# A nanobody at the peptidase cleft of ADAM20

The starting design is a nanobody modelled against the peptidase M12B domain of human ADAM20 (disintegrin and metalloproteinase domain-containing protein 20). All structures and binding effects here are computed, not measured.

Target: RFVELVVVVDNIRYLFSQSNATTVQHEVFNVVNIVDSFYHPLEVDVILTGIDIWTASNPLPTSGDLDNVLEDFSIWKNYNLNNRLQHDVAHLFIKDTQGMKLGVAYVKGICQNPFNTGVDVFEDNRLVVFAITLGHELGHNLGMQHDTQWCVCELQWCIMHAYRKVTTKFSNCSYAQYWDSTISSGLCIQPPPY

Starting design: EVQLVESGGGLVQPGGSLTLSCAASGFTFSLTPMAWYRQAPGKKRELVAGILSKGNTDYMDSVKGRFTISRDNAKNSVYLQMNSLRAEDTAVYYCARIVASSWGSGDGYYSWGQGTLVTVSS

Structure prediction before any mutation:
């Protein structure tokens, strides 16, 4: 199964990376490769198909409530990205937000425009920690819910834990919820290229 | 408790029109994206049209130009105007509440109505 991901990086995160587009591109590529490794046991390949960087200014507010940022990003994507870059899902990386939230995503939204989006807070230079955030929000797009006390995890905690923990594994609940979303709802996950 | 109640389905001839309605309660409708899905016999449920809380819309390719989704926040209702109906539009149509989930909060839940049957036949 292939998931085509486009990443958009907000102006504040770009400035944090010393306004260096090449640095941002390397960070995004490395983060997506880490996330891809989390998904291999699910037989899912996460493919980065494009990066867009807001180098001049943010075309939408990114410091407010994450639900509003998510909706505004979905609107922006529909007008500015859908006709330029092929994607099953698009994620906006932002530097900061109000409150303690690390990200937000539409549940079961993959391939279902305008709901195929997420927002991820990329607050510092810890790429593995941020990859857990992205992997978690992409899991929501694929239909995964937060783990409950009844979920079985090979490690102490798994990626869909309600709070971010250092981990590389999905729980049995995540596997079941992903499978149910792809089989029962007819998600558009593309077959392998040719 | 979240409730979504679809109505307006029925039997119609090819080329005809129907308006589906969905009455919503139990959540802040004006801040919530909504969608219509459909499921034909023996097929998987598919997204027909979506509408964001701010009114922006999108459609599956096969219904673009024929179907229009709209919302009325004063009536907590979402609508699907279906024109130029074809036999392949025959399905049970479901109104859906779209959920975003974030860290540290309880999960939102995806909600469906009971559905309304649309039959397009001579």
């Amino acid at each position: 199964r292939f998931v085509e991901l486009v990443v958009v990086v907000d102006n504040i995160r770009y400035l944090f990376s010393q306004s260096n587009a090449t640095t941002v591109q390397h960070e995004v590529f490395n983060v997506v490769n880490i996330v891809d490794s989390f998904y291999h046991p699910l037989e899912v390949d996460v493919i980065l198909t494009g990066i867009d960087i807001w180098t001049a200014s943010n075309p939408l507010p990114t410091s407010g409530d994450l639900d509003n940022v998510l909706e505004d990003f979905s609107i922006w994507k529909n007008y500015n990205l859908n006709n330029r870059l092929q994607h099953d899902v698009a994620h906006l990386f932002i530097k900061d937000t109000q409150g303690m939230k690390l990200g937000v995503a539409y549940v079961k939204g993959i391939c279902q425009n305008p709901f195929n989006t997420g927002v991820d807070v990329f607050e510092d230079n810890r790429l593995v920690v941020f990859a857990i955030t992205l992997g978690h929000e992409l899991g929501h797009n694929l239909g995964m819910q937060h783990d409950t006390q009844w979920c079985v995890c090979e490690l102490q905690w798994c990626i869909m834990h309600a709070y971010r923990k250092v981990t590389t594994k999905f729980s049995n609940c995540s596997y079941a919820q992903y499978w149910d979303s792809t089989i029962s709802s007819g998600l558009c996950i593309q077959p392998p290229p040719y | 408790e979240v409730q979504l109640v679809e109505s307006g389905g029925g039997l119609v001839q090819p080329g005809g029109s129907l308006t589906l309605s969905c009455a919503a309660s139990g959540f802040t409708f004006s801040l919530t994206p909504m969608a219509w899905y459909r499921q034909a016999p023996g097929k998987k449920r598919e997204l027909v049209a979506g509408i964001l809380s701010k009114g922006n819309t999108d459609y599956m390719d096969s219904v673009k130009g024929r179907f229009t989704i709209s919302r009325d926040n004063a009536k907590n209702s979402v609508y699907l105007q279906m024109n130029s109906l074809r036999a392949e539009d025959t399905a049970v149509y479901y109104c859906a509440r779209i959920v975003a989930s974030s860290w540290g909060s309880g999960d939102g839940y995806y909600s469906w109505g009971q559905g309304t049957l649309v039959t397009v036949s001579s």

Numbering is sequential along each chain, not by antibody convention. The binder's CDR3 loop pairs with the target strand at Ala105 and Val107 and places its Trp103 in a pocket lined by target Leu102, His136, Tyr163 and Arg164. CDR2 meets the target helix carrying Glu71 and Asp72, while binder Pro33 and Ile98 cover target Tyr106 and Phe115.

Each design is made from the best so far, the baseline, and compared with it. Only improvements are carried forward.

## The pocket and the acidic helix

The first design is P33W/A100V/W103N. Binder Pro33 and Ala100 touch target Tyr106, and Trp103 hydrogen-bonds to target Glu137. If the binder takes on these replacements, its predicted engagement is impaired. Trp33 and Val100 add contacts, but Asn103 no longer reaches target Tyr163, Arg164 or Glu137. An underfilled pocket may outweigh the gains.

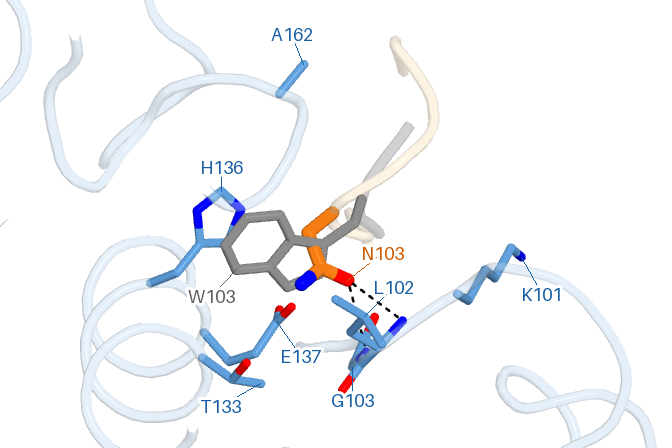
W103N near target Leu102, Gly103 and His136, with the old side chain gray, the new orange and target residues blue. Here and below, any dashes link polar atoms that lie close in one sampled model; the discussion ignores those that don't recur across predictions.

In K54R/D107N, the outgoing Lys54 forms a salt bridge with target Asp72, and Asp107 lies against target Gln145 and His146. The change increases predicted affinity and becomes the baseline. Arg54 bridges to both Glu71 and Asp72 of the target and reaches its Asn68, while Asn107 keeps the same neighbours. Arginine's broad charged group plausibly suits adjacent carboxylates, though either replacement could be responsible.

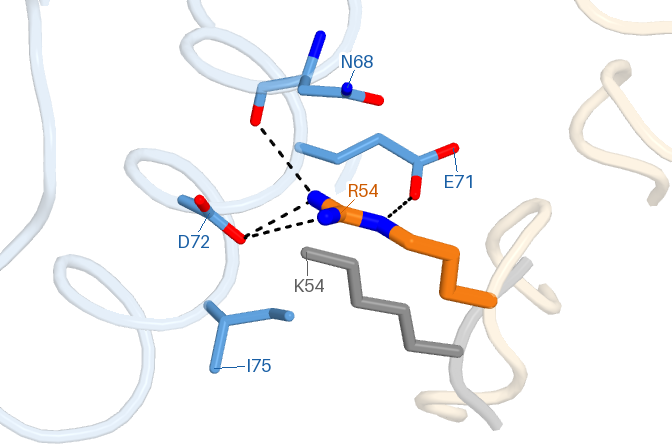
K54R beside target Asn68, Glu71 and Asp72.

The binder is changed by L52T/R54F, where Leu52 rests against target Ile75, Pro114 and Phe115, and Arg54 holds the acidic pair. What follows for predicted binding is severe impairment. No reliable pose emerges, so the loss of both nonpolar cover and charge pairing is only a possible cause.

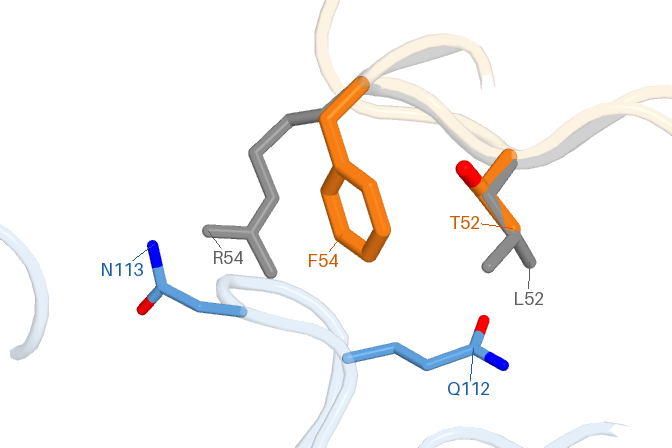
L52T/R54F with target Gln112 and Asn113, the old binder superimposed on the new pose.

R54K/W103S/N107D restores the starting residues facing the helix and target His146, and replaces the pocket tryptophan. The prediction is reduced binding. Ser103 hydrogen-bonds to target Gly103 and Glu137 but leaves most of the pocket wall, and Lys54 lacks the salt bridge to target Glu71. Hydrogen bonds seem a poor substitute for filling this space.

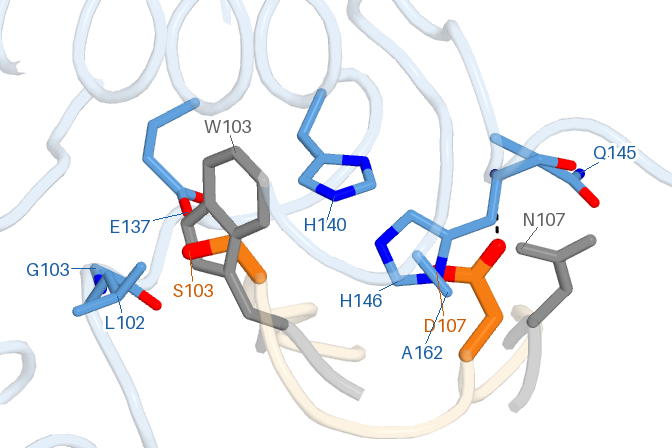
W103S/N107D with target Gly103, Glu137 and His146.

R54Y/W103R alters the helix-bound arginine and the pocket tryptophan. The expectation is that it weakens binding. Tyr54 hydrogen-bonds to target Asp72 without pairing charges, while Arg103 bonds to the target backbone at Ala162 and Tyr163 but leaves Thr133, His136 and Glu137. Either exchange could be costly.

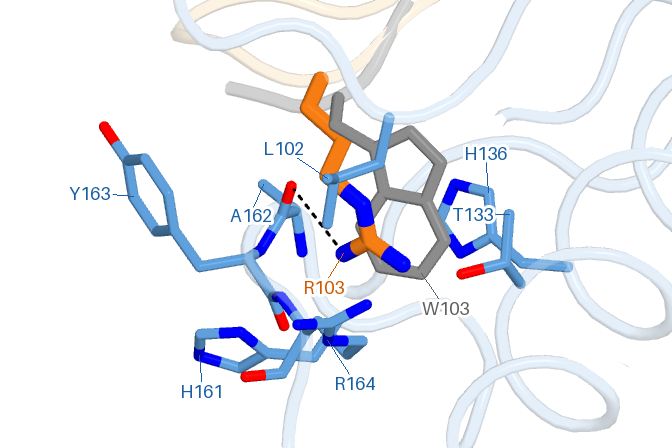
W103R among target Leu102, Ala162, Tyr163 and Arg164.

## The rim and the strand

N107T/G108H replaces residues that hydrogen-bond to target His146 and Gln145, respectively, at the cleft's rim. When it is introduced, modelled binding is essentially unchanged. Thr107 keeps only target Gln145, and His108 retains glycine's backbone bond, which suggests some tolerance here.

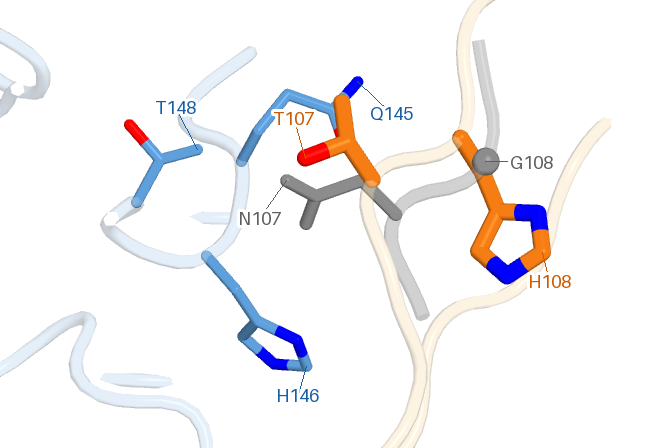
N107T/G108H beside target Gln145 and His146.

A100L/N107G/G108L changes the same rim pair and the alanine against target Tyr106. With these replacements, engagement is predicted to be greatly impaired. The binder cannot be placed with confidence, so contacts offer no explanation, although crowding beside the strand is conceivable.

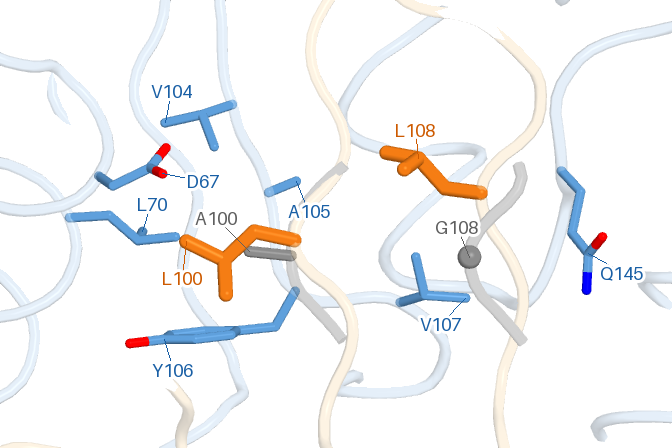
A100L/G108L with target Leu70, Tyr106 and Gln145.

S53R/N56T/S101T acts on residues touching target Glu71, Ile75 and His140, respectively. The change does not appreciably alter predicted affinity. Arg53 gains a salt bridge to target Glu71 and Thr56 keeps its contact, while Thr101 stays paired with the strand but loses the hydrogen bond to target His140. Gains and losses may cancel.

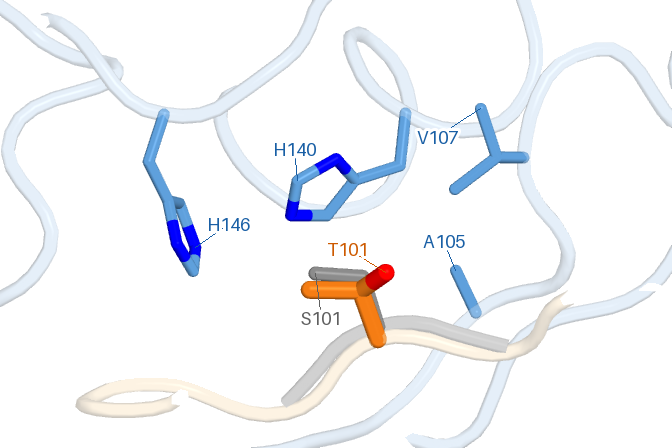
S101T near target Ala105 and His140.

## The helix face and the pocket walls

The binder is changed by R54N/G106Q, where Arg54 pairs with the helix carboxylates and Gly106 has no lasting contact. The computed result is impaired binding. Asn54 merely rests against target Glu71 and Gln106 finds no steady partner, making the lost salt bridges the likelier cause.

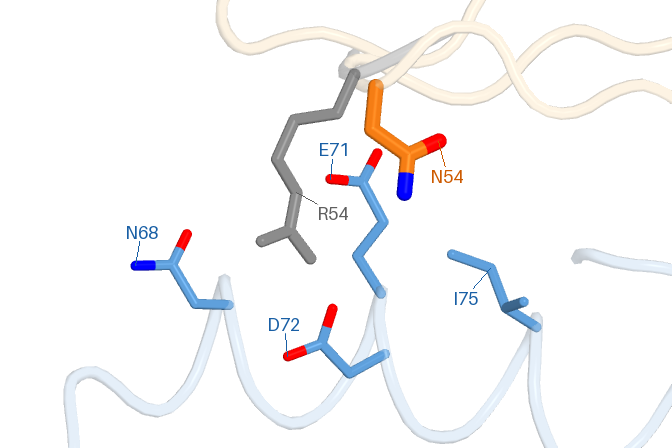
R54N beside target Glu71 and Asp72.

L52I/W103Y/Y110Q replaces the leucine over target Phe115, the pocket tryptophan and a tyrosine touching target Lys108. The prediction is little effect on binding. Tyr103 keeps most pocket contacts, Ile52 trades target Pro114 and Phe115 for Glu71, and Gln110 hydrogen-bonds to target Gln112. The pocket apparently accepts another aromatic ring.

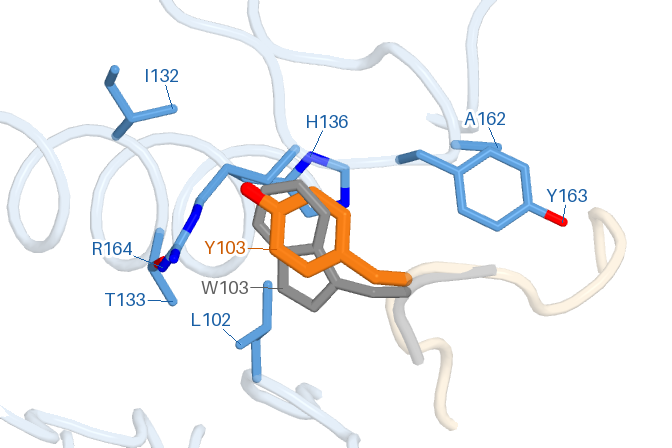
W103Y among target Leu102, Thr133, His136 and Tyr163.

In S53R/W103L/G104V, the old Ser53 bonds to target Glu71, Trp103 fills the pocket, and Gly104 pairs with the backbone of target Ala162. Binding is expected to weaken greatly. Yet Arg53 gains a salt bridge, Leu103 reaches the pocket walls, and Val104 adds contacts around target Met100 to Leu102. These do not explain the loss, though a branched residue in place of glycine may strain the loop.

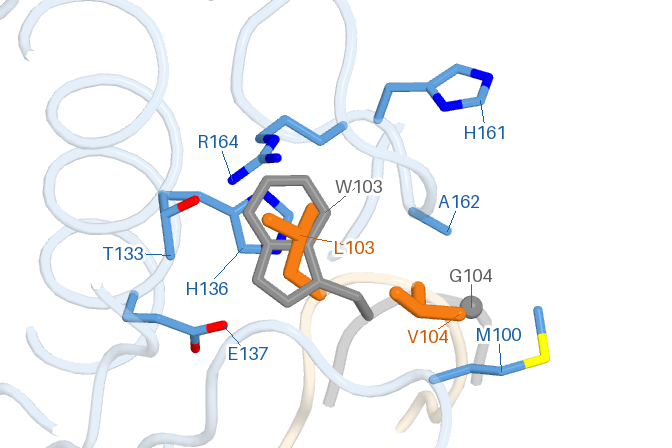
W103L/G104V with target Met100, His136 and Ala162.

S102A/W103L changes the pocket residue and a serine that grazes target Lys101, Gly103, Val104 and His146. When it enters the baseline, modelled binding is weakened. Leu103 makes backbone bonds to target Leu102 and Gly103, and Ala102 settles against target Lys101 and Val104. The local contacts show no clear cause, though hydrogen bonds to target Gln112 and Asn68 disappear elsewhere.

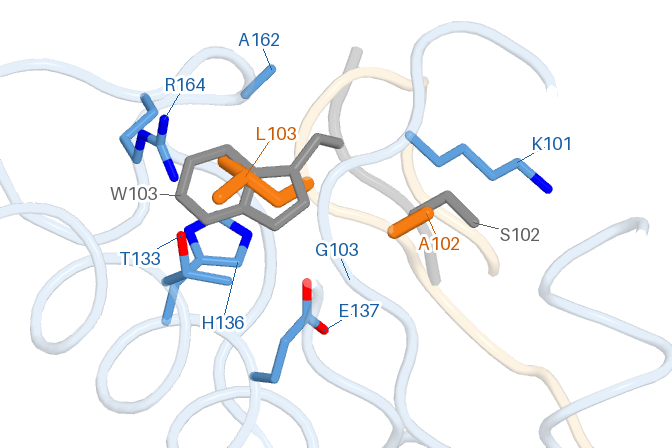
S102A/W103L near target Lys101, Gly103 and Glu137.

## Along the cleft

R54K/V99A/Y110N involves the helix-bound arginine, a valine paired with target Val107, and the tyrosine against target Lys108. If the binder takes it on, predicted engagement is roughly preserved. Ala99 keeps the backbone pairing and Asn110 adds a bond to the backbone of target Val107. This may offset Lys54's missing salt bridge to target Glu71.

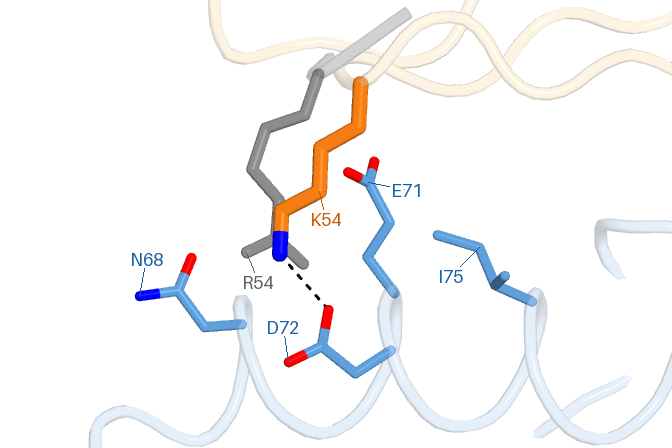
R54K beside target Glu71, Asp72 and Ile75.

In I98A/N107Q, the old Ile98 covers target Tyr106 and Phe115, and Asn107 meets target Gln145 and His146. The change sharply decreases predicted affinity and leaves the pose uncertain. Alanine may be too small to cover the aromatic patch, but glutamine's share cannot be separated.

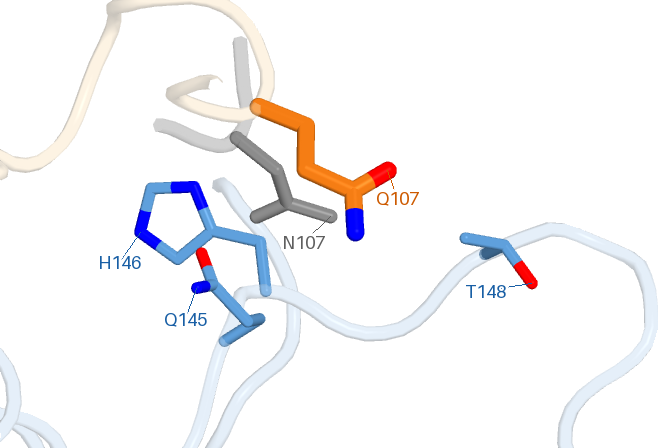
N107Q near target Gln145 and His146.

The binder is changed by V99A/W103L, at the valine against target Val107 and the pocket tryptophan. What follows is predicted enhancement, and a new baseline. Ala99 preserves strand pairing. Leu103 touches the pocket walls while its backbone bonds to target Leu102, Gly103 and Glu137. Leucine makes similar contacts in designs that fare worse, so any benefit probably depends on its binder neighbours, here Ala99, Ser102 and Gly104.

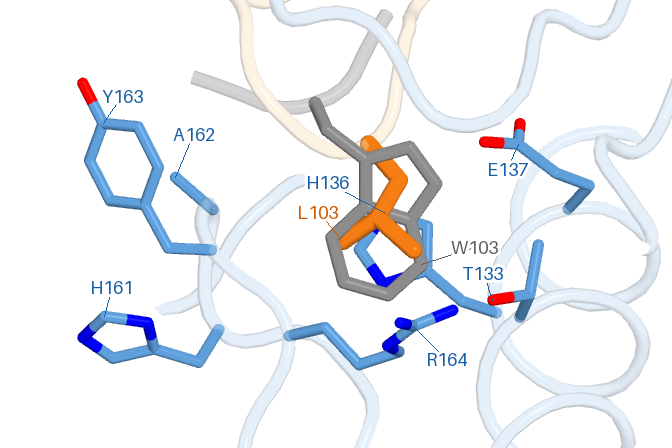
W103L among target Thr133, His136, Glu137 and Tyr163.

A35Y/R54K/L103E replaces an alanine brushing target Phe115, the helix-bound arginine and the pocket leucine. The prediction is greatly reduced binding, without a trustworthy pose. Burying a carboxylate near target Glu137 is probably unfavorable, and Tyr35 may also crowd the interface.

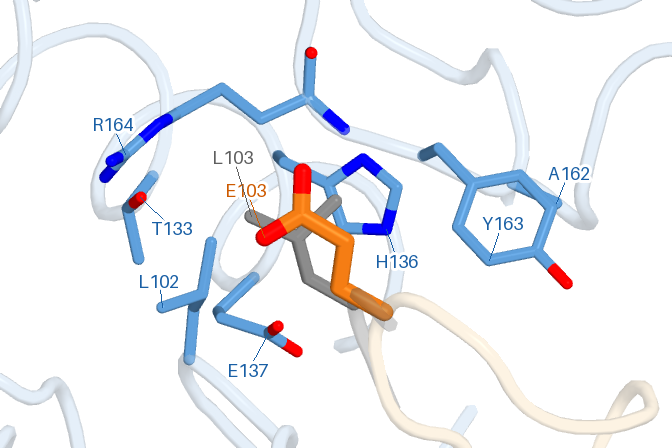
L103E among target Leu102, His136 and Glu137.

## The flanks of the interface

In T57A/Y109H/Y110N, the old Thr57 has no stable contact, and the tyrosines only skim target Gln145 and Val107. The expectation is stronger binding, and this becomes the baseline. His109 hydrogen-bonds to target Gln145 and Asn110 to the backbone of target Val107, while Ala57 remains unengaged. Smaller polar side chains may fit this edge better, though no replacement is tested alone.

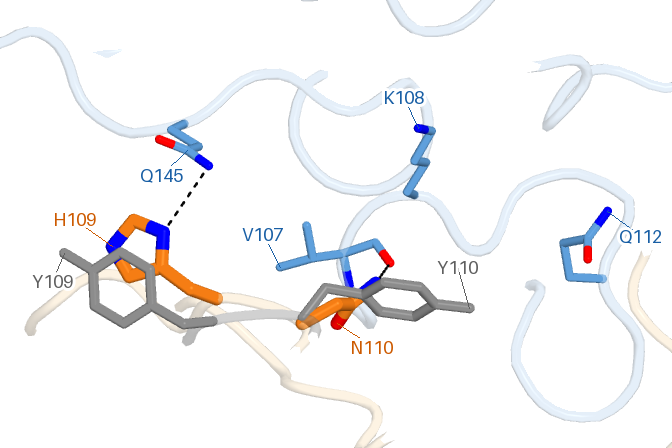
Y109H/Y110N beside target Val107 and Gln145.

R54G/G106P replaces the arginine bridging target Glu71 and Asp72 and a glycine in faint contact with target His146. When it is introduced, computed binding is weakened. Gly54 scarcely reaches the helix and Pro106 adds no firm contact. Lost charge pairing is again a likely cause, though proline may also constrain the loop.

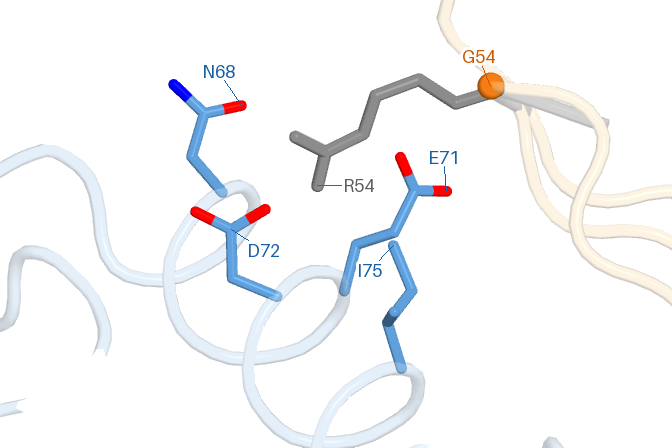
R54G beside target Glu71 and Asp72.

## The whole interface

The best design carries K54R/T57A/V99A/W103L/D107N/Y109H/Y110N. It is predicted to bind far better than the start, with a confidently modelled interface.

Final design: EVQLVESGGGLVQPGGSLTLSCAASGFTFSLTPMAWYRQAPGKKRELVAGILSRGNADYMDSVKGRFTISRDNAKNSVYLQMNSLRAEDTAVYYCARIAASSLGSGNGHNSWGQGTLVTVSS

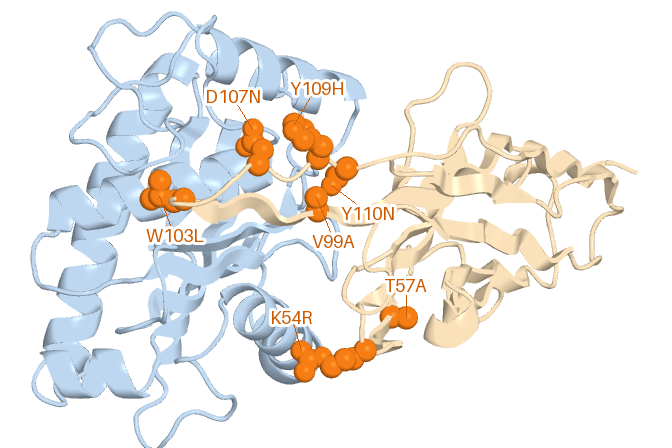
The final complex, with the target pale blue, the binder pale orange and side chains that differ from the start as orange spheres.

The predictions favor a CDR3 that pairs with the target strand through the backbone of binder positions 99 and 101 and fills the pocket with a sizeable, uncharged side chain at 103. Tryptophan and tyrosine appear acceptable there, and the best design uses leucine alongside Ala99, Ser102 and Gly104.

They also favor a positive charge at binder position 54, preferably arginine, facing target Glu71 and Asp72. Binder Pro33, Leu52, Ile98 and Ala100 supply nonpolar cover for the patch around target Tyr106 and Phe115. Compact hydrogen-bonding residues at binder positions 107, 109 and 110 suit the edges.

The changes to avoid, all inferred from combined replacements, are small polar or charged residues at binder position 103, a neutral residue at 54, smaller side chains at 52 or 98, and added bulk at 35, 100 or 104.